# Designing a minibinder for a PutA RHH domain-containing protein

The target is a PutA RHH domain-containing protein from Pseudomonadota.

Target sequence: MKTEMPEKPRTANVTVKLEDSERERIKSLAAAKKRTPHYIMREAIQNYLEQEEAEQRFITAAKASLAEYKKNGEHITLGEFSAWVKEAKTDPNAPMPLCHK

Starting binder, the first baseline: NIDVFDIIEKLLEELRKKHKIDYDGPPEDGNPFVPKPRAVFKNAPSKTDLLRMLKKLVKKIRKSADKLSDDEIKELLGALFNIAPEFRELSQ

Here is the predicted structure of the unmutated complex.
């Protein structure tokens, strides 16, 4: 039980079982990049965490927006969004559509 | 270099055709809509992270549109609407 571990080590050992094909892909990529397999795995974990955490923030905000809609009715139609997307392709200053009930 | 708005436009047309959606229909008739965006960050994620997330959202919507509940689809469309304006600055 390690509830009060000192901060001396910045890392901890964790064991993850990988399929043989995954280990071979990691080994090949590490060799190609002149890095260790350990480096490749750490980079993969860090990138995955950053991406997933950013996605969760956007999803959480979208859930809050939907909850707000259920209270007050503010939205835009898919047609209004689609029209704005088409305009924004050629006009970087295209105003975002105004929400309405 | 990737035209983000082309990606979004193609996704919206795919949803329209696949689900025969009345794009101008009101929400009370069951039509999909985009909820009002909320402020998400004091500091936006990097533009690279935003692009990766946009691609994941598009893939999730495409792959699972028939399996997502109506609320889940509306949440994903809201997420798209929240991040799409950030890419206008990249195009500048």
């Amino acid at each position: 039980m390690k509830t009060e571990m000192p901060e001396k080590p910045r890392t901890a050992n964790v064991t993850v079982k990988l399929e043989d094909s995954e280990r071979e892909r990691i080994k090949s990529l590490a060799a190609a990049k002149k890095r260790t397999p350990h480096y490749i795995m750490r980079e993969a974990i860090q990138n995955y965490l950053e991406q997933e955490e950013a996605e969760q923030r956007f999803i959480t905000a979208a859930k809050a927006s939907l909850a707000e809609y259920k209270k007050n009715g503010e939205h835009i139609t898919l047609g209004e969004f689609s029209a704005w997307v088409k305009e924004a392709k050629t006009d970087p200053n295209a105003p975002m559509p105004l929400c309405h009930k | 270099n990737i035209d983000v708005f082309d990606i979004i436009e193609k996704l919206l047309e795919e949803l329209r055709k696949k689900h025969k959606i009345d794009y101008d229909g009101p929400p009370e008739d069951g039509n999909p809509f985009v909820p009002k965006p909320r402020a998400v960050f004091k500091n936006a994620p990097s533009k690279t992270d935003l692009l990766r997330m946009l691609k994941k959202l598009v893939k999730k919507i495409r792959k699972s549109a028939d399996k997502l509940s109506d609320d889940e689809i509306k949440e994903l469309l809201g997420a798209l609407f929240n991040i799409a304006p950030e890419f206008r600055e990249l195009s500048q």

Nothing here has been measured: all structures and effects on binding are a model's predictions.

## 1. E9P and L77V

Binder E9, in helix 1, touches target K86 and forms a salt bridge with K89. Binder L77, in helix 3, meets target L78. Would the E9P, L77V variant be a stronger or a weaker candidate for binding?

Result: Weaker, the model predicts, so the baseline stays. The variant cannot be placed reliably on the target, leaving its contacts unknown. Proline removes a charge and may disrupt helix 1, but either change could be responsible.

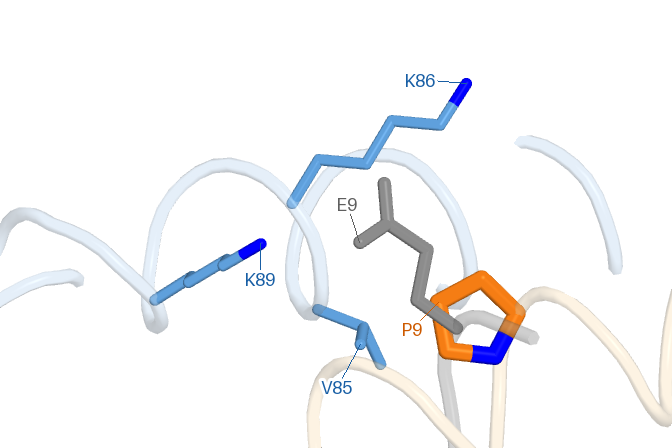
Binder change E9P near target V85, K86 and K89, with the old side chain gray, the new one orange and target residues blue. Each close-up shows one of several predicted models, with close polar atoms joined by dashes; the discussion ignores those that don't recur across predictions.

## 2. F41D, K56E and L80F

Binder loop residue F41 has no consistent partner. Binder K56, in helix 2, forms salt bridges with target E52 and E55, and binder L80 touches target F81. With F41D, K56E and L80F, would the binder lose grip?

Result: Yes, its grip is expected to loosen, and the changes are dropped. No dependable pose emerges. Placing a negative charge beside target glutamates is a plausible cause, though it is not tested alone.

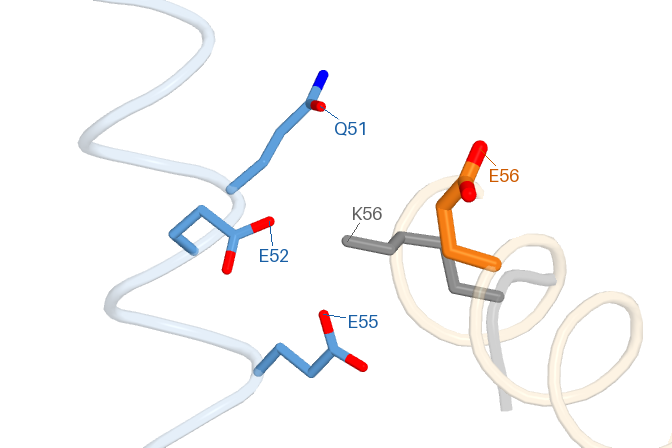
Binder change K56E near target Q51, E52 and E55.

## 3. D49Q and G78A

Neither binder D49, in helix 2, nor binder G78, in helix 3, keeps regular contact with the target. Does combining D49Q and G78A weaken binding?

Result: No, it strengthens predicted binding, and both enter the baseline. Binder Q49 grazes target E50, Q51 and A54, while binder A78 rests against target A62. Binder V40 and K42 also reach target R57. Alanine may steady the helix and fill a small gap, and glutamine may ease repulsion from target E50; their shares cannot be separated.

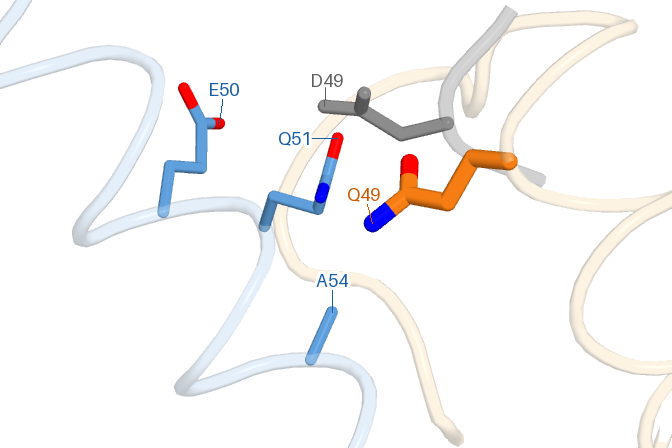
Binder change D49Q near target E50, Q51 and A54.

## 4. F5L, L12V and E75A

In binder helix 1, F5 lies against target W84, V85, A88 and K89, and L12 against target F81 and S82. Binder E75, in helix 3, touches target K63 and L66. True or false: with F5L, L12V and E75A, the binder no longer binds as well as the baseline.

Result: True, it is predicted to bind far less well, and the baseline stands. Binder L5 misses target W84, binder V12 meets target L78 and F81, and binder A75 only skims target A62 and L66. Shrinking these side chains together probably leaves the interface less well filled.

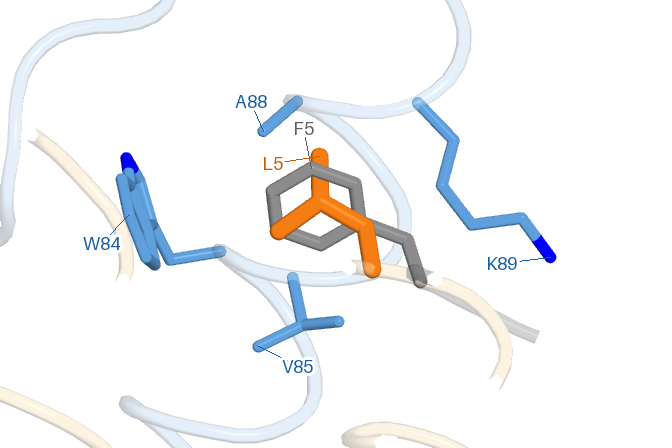
Binder change F5L near target W84, V85, A88 and K89.

## 5. D71P and E75V

In binder helix 3, D71 touches target L66, and E75 touches target K63 and L66. Would the D71P, E75V variant be a stronger or a weaker candidate?

Result: Neither; it seems equivalent in the model and is not adopted. Binder P71 brushes target L66, and binder V75 keeps target K63. Elsewhere, binder P32 gains contact with target L78 as binder I21 loses it. Gains may offset losses, and neither acidic side chain appears indispensable.

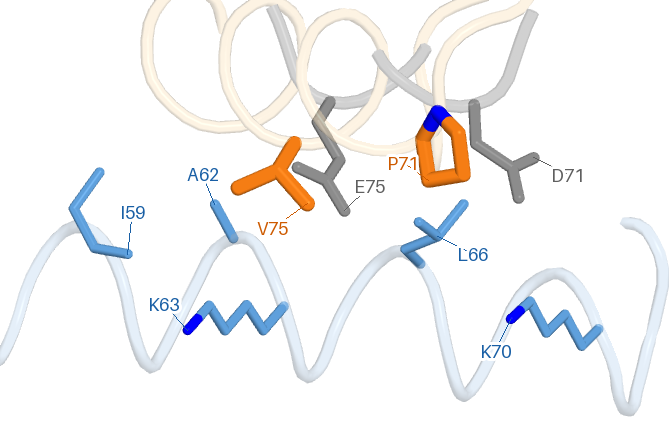
Binder changes E75V and D71P near target A62, K63, L66 and K70.

## 6. Y23P

Binder Y23, in the loop after helix 1, lies against target L78, G79 and S82, with backbone hydrogen bonds to L78 and G79. If the Y23P variant were made, would it lose grip?

Result: No, its predicted grip tightens, and it becomes the baseline. The backbone of binder P23 keeps the bond to target G79 and adds one to T77. Binder L12 and R16 now reach target L78. Proline may hold the loop in a suitable shape while leaving room for helix 1 to settle in.

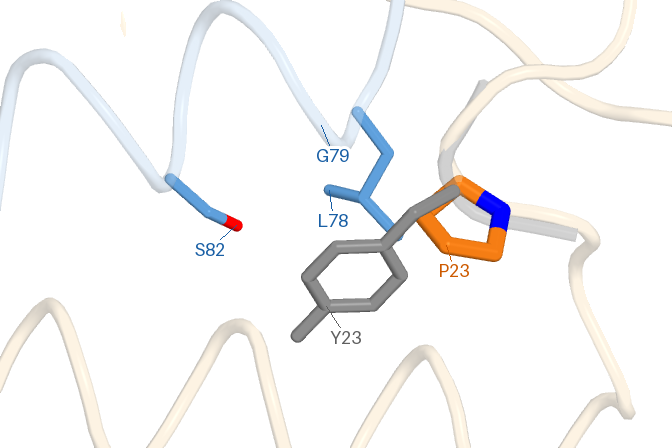
Binder change Y23P near target L78, G79 and S82.

## 7. P27L, L57A and K74I

Binder loop residue P27 touches target Y69 and H75. Binder L57, in helix 2, meets target F58, and binder K74, in helix 3, meets target L66. Do P27L, L57A and K74I weaken binding?

Result: No, computed binding looks unaffected, and the baseline is retained. Binder L27 keeps only target H75, binder A57 loses regular contact, and binder I74 still meets target L66. New contacts, including binder P35 with target Y69, may compensate.

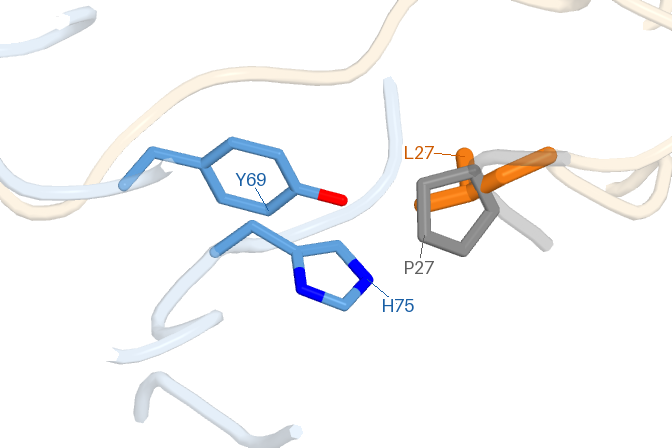
Binder change P27L near target Y69 and H75.

## 8. V40I, Q49H and K74Y

Binder loop residue V40 touches target F58, binder Q49 grazes target E50 and A54, and binder K74 meets target L66. True or false: with V40I, Q49H and K74Y, binding falls below the baseline's.

Result: True, predicted binding is weaker, so none is kept. Binder H49 sits against target E50 and Q51, and binder Y74 keeps target L66, but binder I40 has no lasting contact. Since binder F41 takes up target F58, the contacts do not clearly explain the decline.

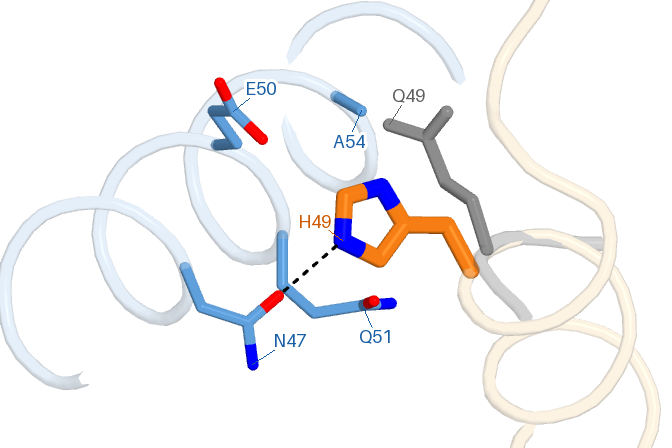
Binder change Q49H near target N47, E50, Q51 and A54.

## 9. P23L

Binder P23 hydrogen-bonds through its backbone to target T77 and G79. Would the P23L variant be a stronger or a weaker candidate?

Result: Far weaker, by prediction, so proline stays. Binder L23 touches target L78 and keeps the bond to G79, but loses the one to T77. Binder A84 also parts from target F81. This lone change suggests that loop shape matters more here than added hydrophobic contact.

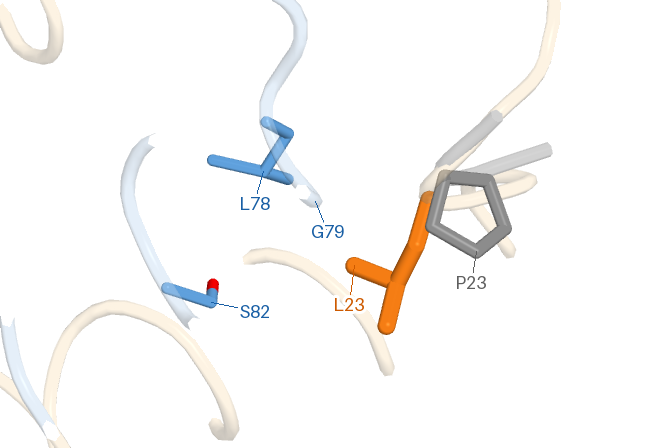
Binder change P23L near target L78, G79 and S82.

## 10. R16K, P27F and D71T

Binder R16, in helix 1, touches target L78, and binder P27 meets target Y69 and H75. Binder D71 touches target L66 and forms a salt bridge with K70. Would R16K, P27F and D71T loosen the binder's grip?

Result: Yes, its modelled grip loosens greatly, and the baseline holds. Binder K16 keeps target L78 and hydrogen-bonds to S82. Binder F27 retains only target Y69, and binder T71 loses the salt bridge. The bond from binder P23 to target T77 also disappears, so a disturbed loop may contribute.

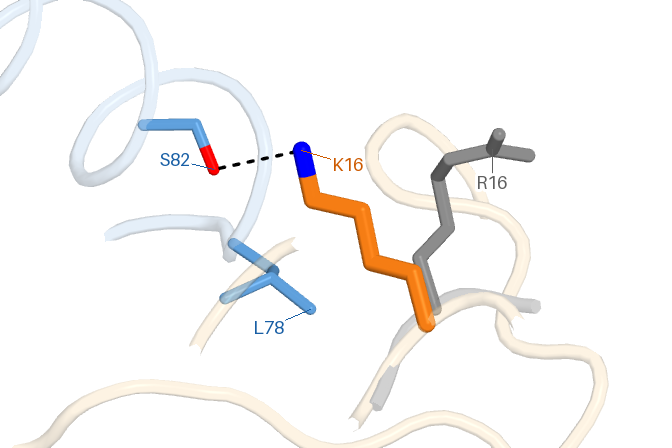
Binder change R16K near target L78 and S82.

## 11. D6R, K36N and E75D

Binder D6, in helix 1, and E75 form salt bridges with target K89 and K63, respectively. Binder loop residue K36 touches target E74 and C99, and its backbone bonds to target S65. Do D6R, K36N and E75D weaken binding?

Result: Yes, predicted binding falls sharply, and all are discarded. Both salt bridges vanish: binder R6 only brushes target K89, and binder D75 grazes target A62. Binder N36 keeps just target C99. Poorer charge matching is a likely reason, though no single change can be blamed.

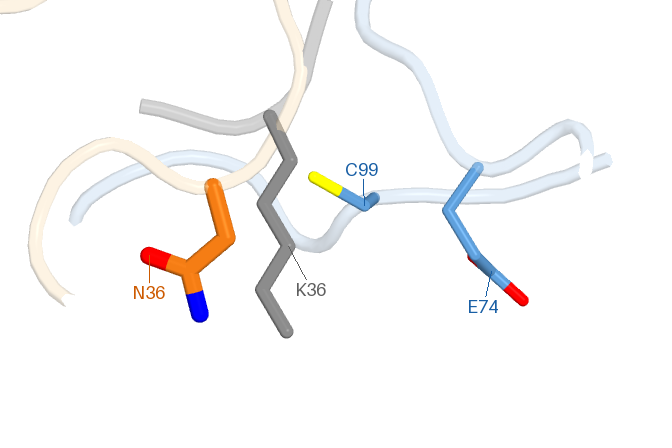
Binder change K36N near target E74 and C99.

## 12. K36R, R38I and P85A

Binder K36 contacts target S65, E74 and C99. Nearby, binder R38 touches target A64 and S65 and forms a salt bridge with E68. Binder P85, in helix 3, meets target W84 and M96. True or false: with K36R, R38I and P85A, the binder no longer binds as well as the baseline.

Result: False; it is predicted to bind better and becomes the baseline. Binder R36 adds a salt bridge and a backbone hydrogen bond with target E74. Binder I38 gives up target E68 but bonds through its backbone to S65, while binder A85 only skims the proline's former partners. Firmer loop anchoring may outweigh these losses.

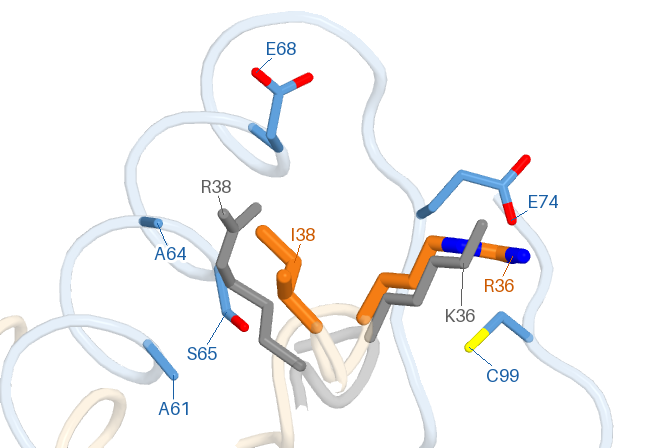
Binder changes K36R and R38I near target A64, S65, E68, E74 and C99.

## 13. L12R and P27G

Binder L12 rests against target F81 and S82, and binder P27 against target H75. Would the L12R, P27G variant be a stronger or a weaker candidate?

Result: Much weaker, the model suggests, so neither change is kept. Binder R12 touches target L78, and the backbone of binder G27 bonds to target Y69. The binder shifts position, and its D6 and I8 lose target K89 and V85, respectively. Arginine probably suits this hydrophobic patch poorly, and glycine may slacken the loop.

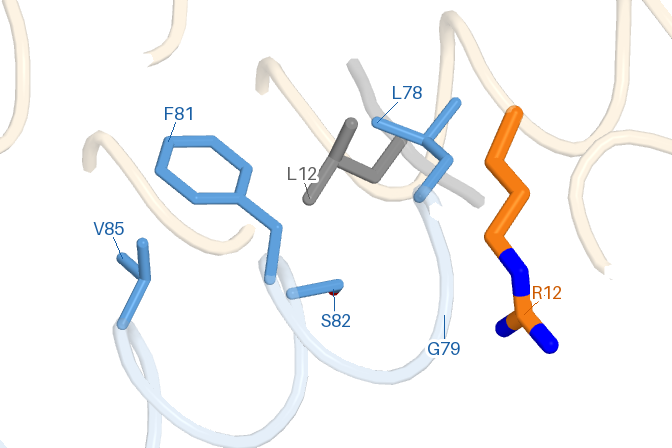
Binder change L12R near target L78, F81, S82 and V85.

## 14. P23V, F33W and Q92N

Binder P23 shares a backbone bond with target G79, and binder loop residue F33 touches target Y69 and H75. The binder's terminal Q92 hydrogen-bonds to the backbone of target P92. With P23V, F33W and Q92N, would the binder lose grip?

Result: Yes, a looser grip is predicted, and the baseline remains. Binder V23 adds a bond to target T77, binder W33 trades target Y69 for I76 and T77, and binder N92 loses the terminal hydrogen bond. Binder R36 loses its salt bridge and backbone bond with target E74, hinting that the loop fits less well.

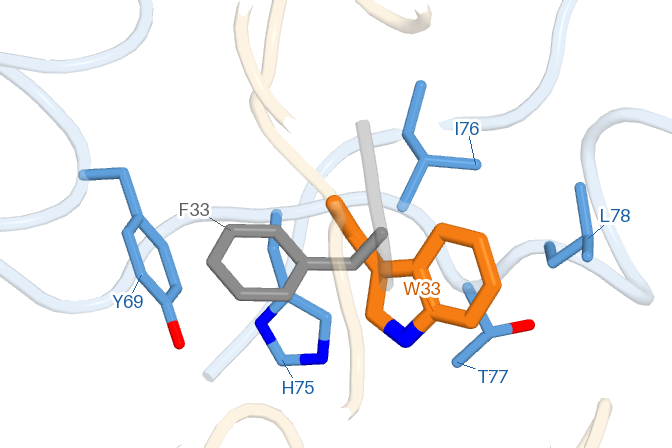
Binder change F33W near target Y69, H75, I76 and T77.

## 15. L12E, P32K and D71L

Binder L12 touches target F81 and S82, binder loop residue P32 grazes target L78, and binder D71 contacts target L66 and K70. Do L12E, P32K and D71L weaken binding?

Result: Yes, by a large predicted margin, so none carries forward. Binder E12 stays against target F81 and hydrogen-bonds to S82. Binder K32 meets target Y69 and H75 as binder F33 leaves target Y69, and binder L71 cannot form the salt bridge to target K70. Burying a charge and rearranging the loop could both be costly.

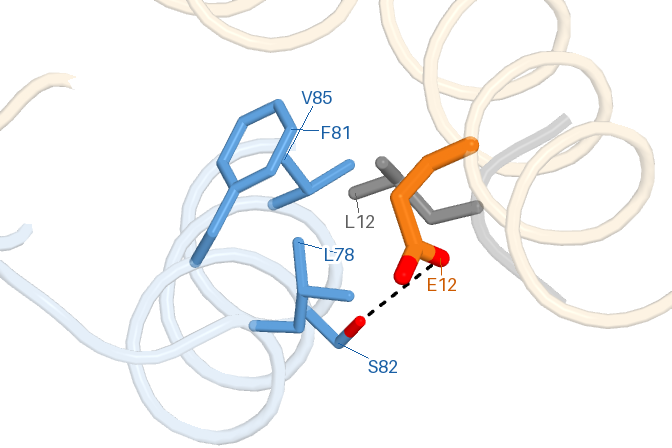
Binder change L12E near target L78, F81, S82 and V85.

## 16. V34M, N82F and Q92H

Binder loop residue V34 pairs backbones with target I76 and touches I76 and F81. Binder N82, in helix 3, meets target F58, and binder Q92 bonds to target P92. True or false: with V34M, N82F and Q92H, binding falls short of the baseline's.

Result: True, it binds less well in the model and is set aside. Binder M34 leaves the valine's partners for target C99. Binder F82 adds target A61, and binder H92 keeps the bond to target P92. Losing the loop's backbone pairing may outweigh the added contacts.

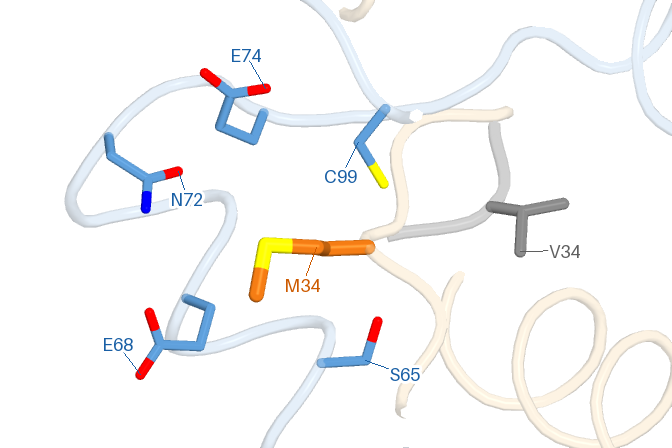
Binder change V34M near target S65, E68, E74 and C99, with the old binder overlaid on the new pose.

## 17. R52N, K74I and R88Q

Binder R52, in helix 2, touches target Q51, and binder K74 meets target L66. Binder R88, in helix 3, touches target W84 and M96 and bonds to the backbone of A94. Would the R52N, K74I, R88Q variant be a stronger or a weaker candidate?

Result: Stronger, by prediction, and all join the baseline. Binder N52 adds a hydrogen bond to target Q51, and binder I74 keeps target L66. Binder Q88 touches target W84 and P92 and bonds to the backbones of P92 and A94. The amides may fit these polar groups better than arginine does, although no change is isolated.

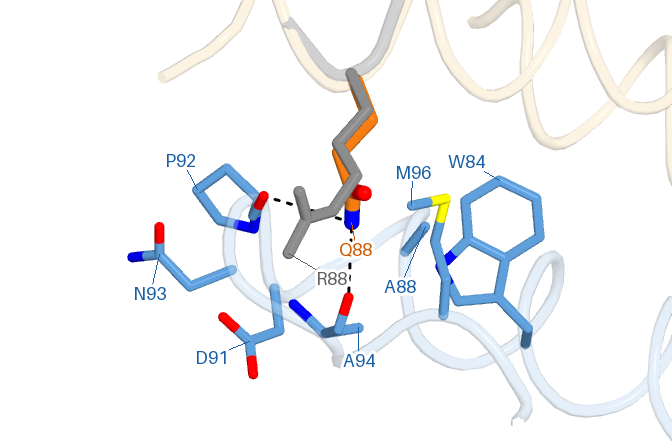
Binder change R88Q near target W84, P92, A94 and M96.

## 18. D3S, N43L and L50M

Binder loop residues D3 and N43 lightly touch target K89 and R57, respectively. Binder L50, in helix 2, rests against target F58. If the D3S, N43L, L50M variant were made, would it lose grip?

Result: Yes, its grip is expected to loosen, leaving the baseline in place. Binder S3 and M50 make no regular contact, and binder L43 still only grazes target R57, which binder V40 loses. Reduced coverage of target R57 and F58 may be the cause.

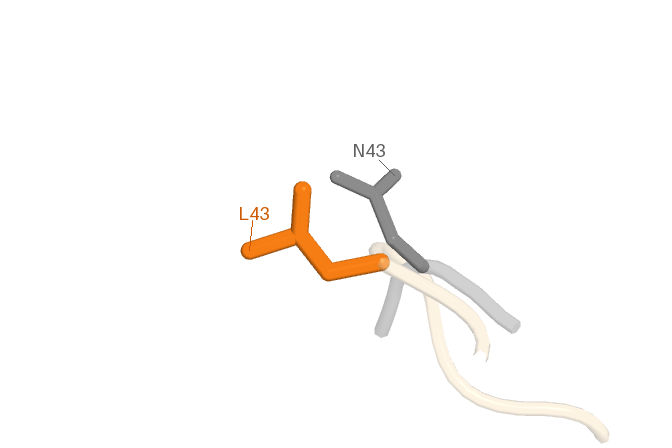
Binder change N43L, with no target residue near enough to draw.

## 19. L50Y, D71V and F81Y

Binder L50 touches target F58, and binder D71 contacts target L66 and K70. Binder F81, in helix 3, nestles among target I76, F81, W84, M96 and P97. Do L50Y, D71V and F81Y weaken binding?

Result: Yes, predicted binding weakens, and the changes are dropped. Binder Y50 keeps target F58, binder V71 loses the salt bridge to target K70, and binder Y81 loses target P97. A hydroxyl may be unwelcome in that hydrophobic pocket, but the other changes could also contribute.

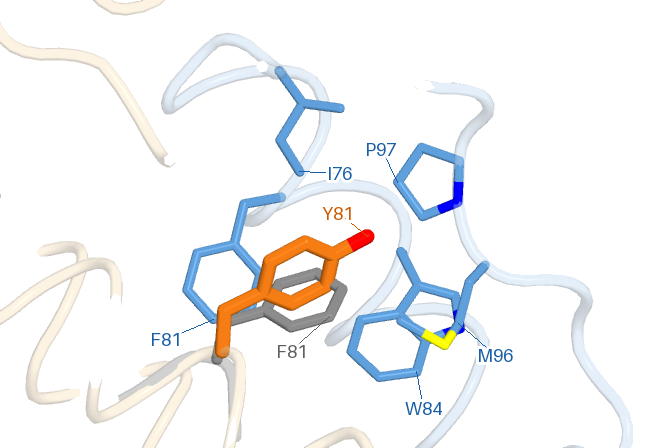
Binder change F81Y near target I76, F81, W84, M96 and P97.

## The final design and what the predictions favor

Variant 17 is the best overall and is predicted to bind far better than the start. It carries Y23P, K36R, R38I, D49Q, R52N, K74I, G78A, P85A and R88Q.

Final binder: NIDVFDIIEKLLEELRKKHKIDPDGPPEDGNPFVPRPIAVFKNAPSKTQLLNMLKKLVKKIRKSADKLSDDEIIELLAALFNIAAEFQELSQ

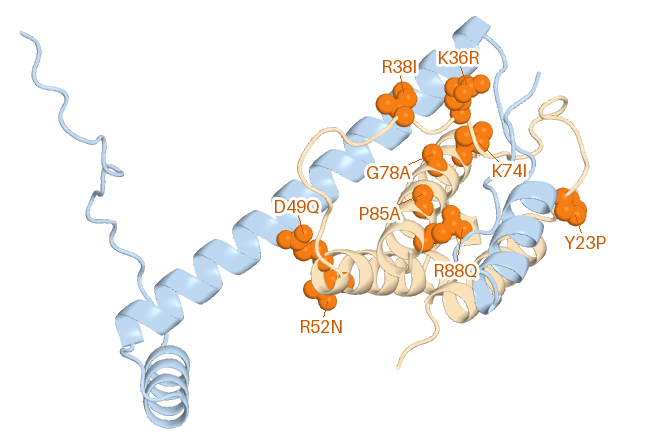
The final complex, with the target pale blue, the binder pale orange and side chains that differ from the start as orange spheres.

The predictions favor hydrophobic side chains over the target's nonpolar surfaces. Binder F5, I8 and L12 cover the target helix from L78 to K89, and binder F81 fills the pocket around target I76, W84 and M96. Binder V40, L50 and M53 surround target F58, while the small binder A78 fits against target A62.

They also favor a binder loop held by backbone hydrogen bonds: P23 to target T77 and G79, V34 to target I76, and R36 and I38 to target S65. Proline at binder position 23 has the clearest support, since all other positions change only in groups.

At polar sites, the favored design matches charges, with binder D6 and E9 facing target K89, binder K56 facing target E52 and E55, and binder R36 facing target E74. Neutral amides serve at binder positions 49 and 52, beside target Q51, and at 88, beside the backbone of target P92 and A94.

The predictions argue against a charge at binder position 12, leucine at 23, reversed charges at 6 or 56, proline at 9, and smaller hydrophobic side chains in helix 1. They favor keeping the loop's backbone bonds over adding bulk for extra contact.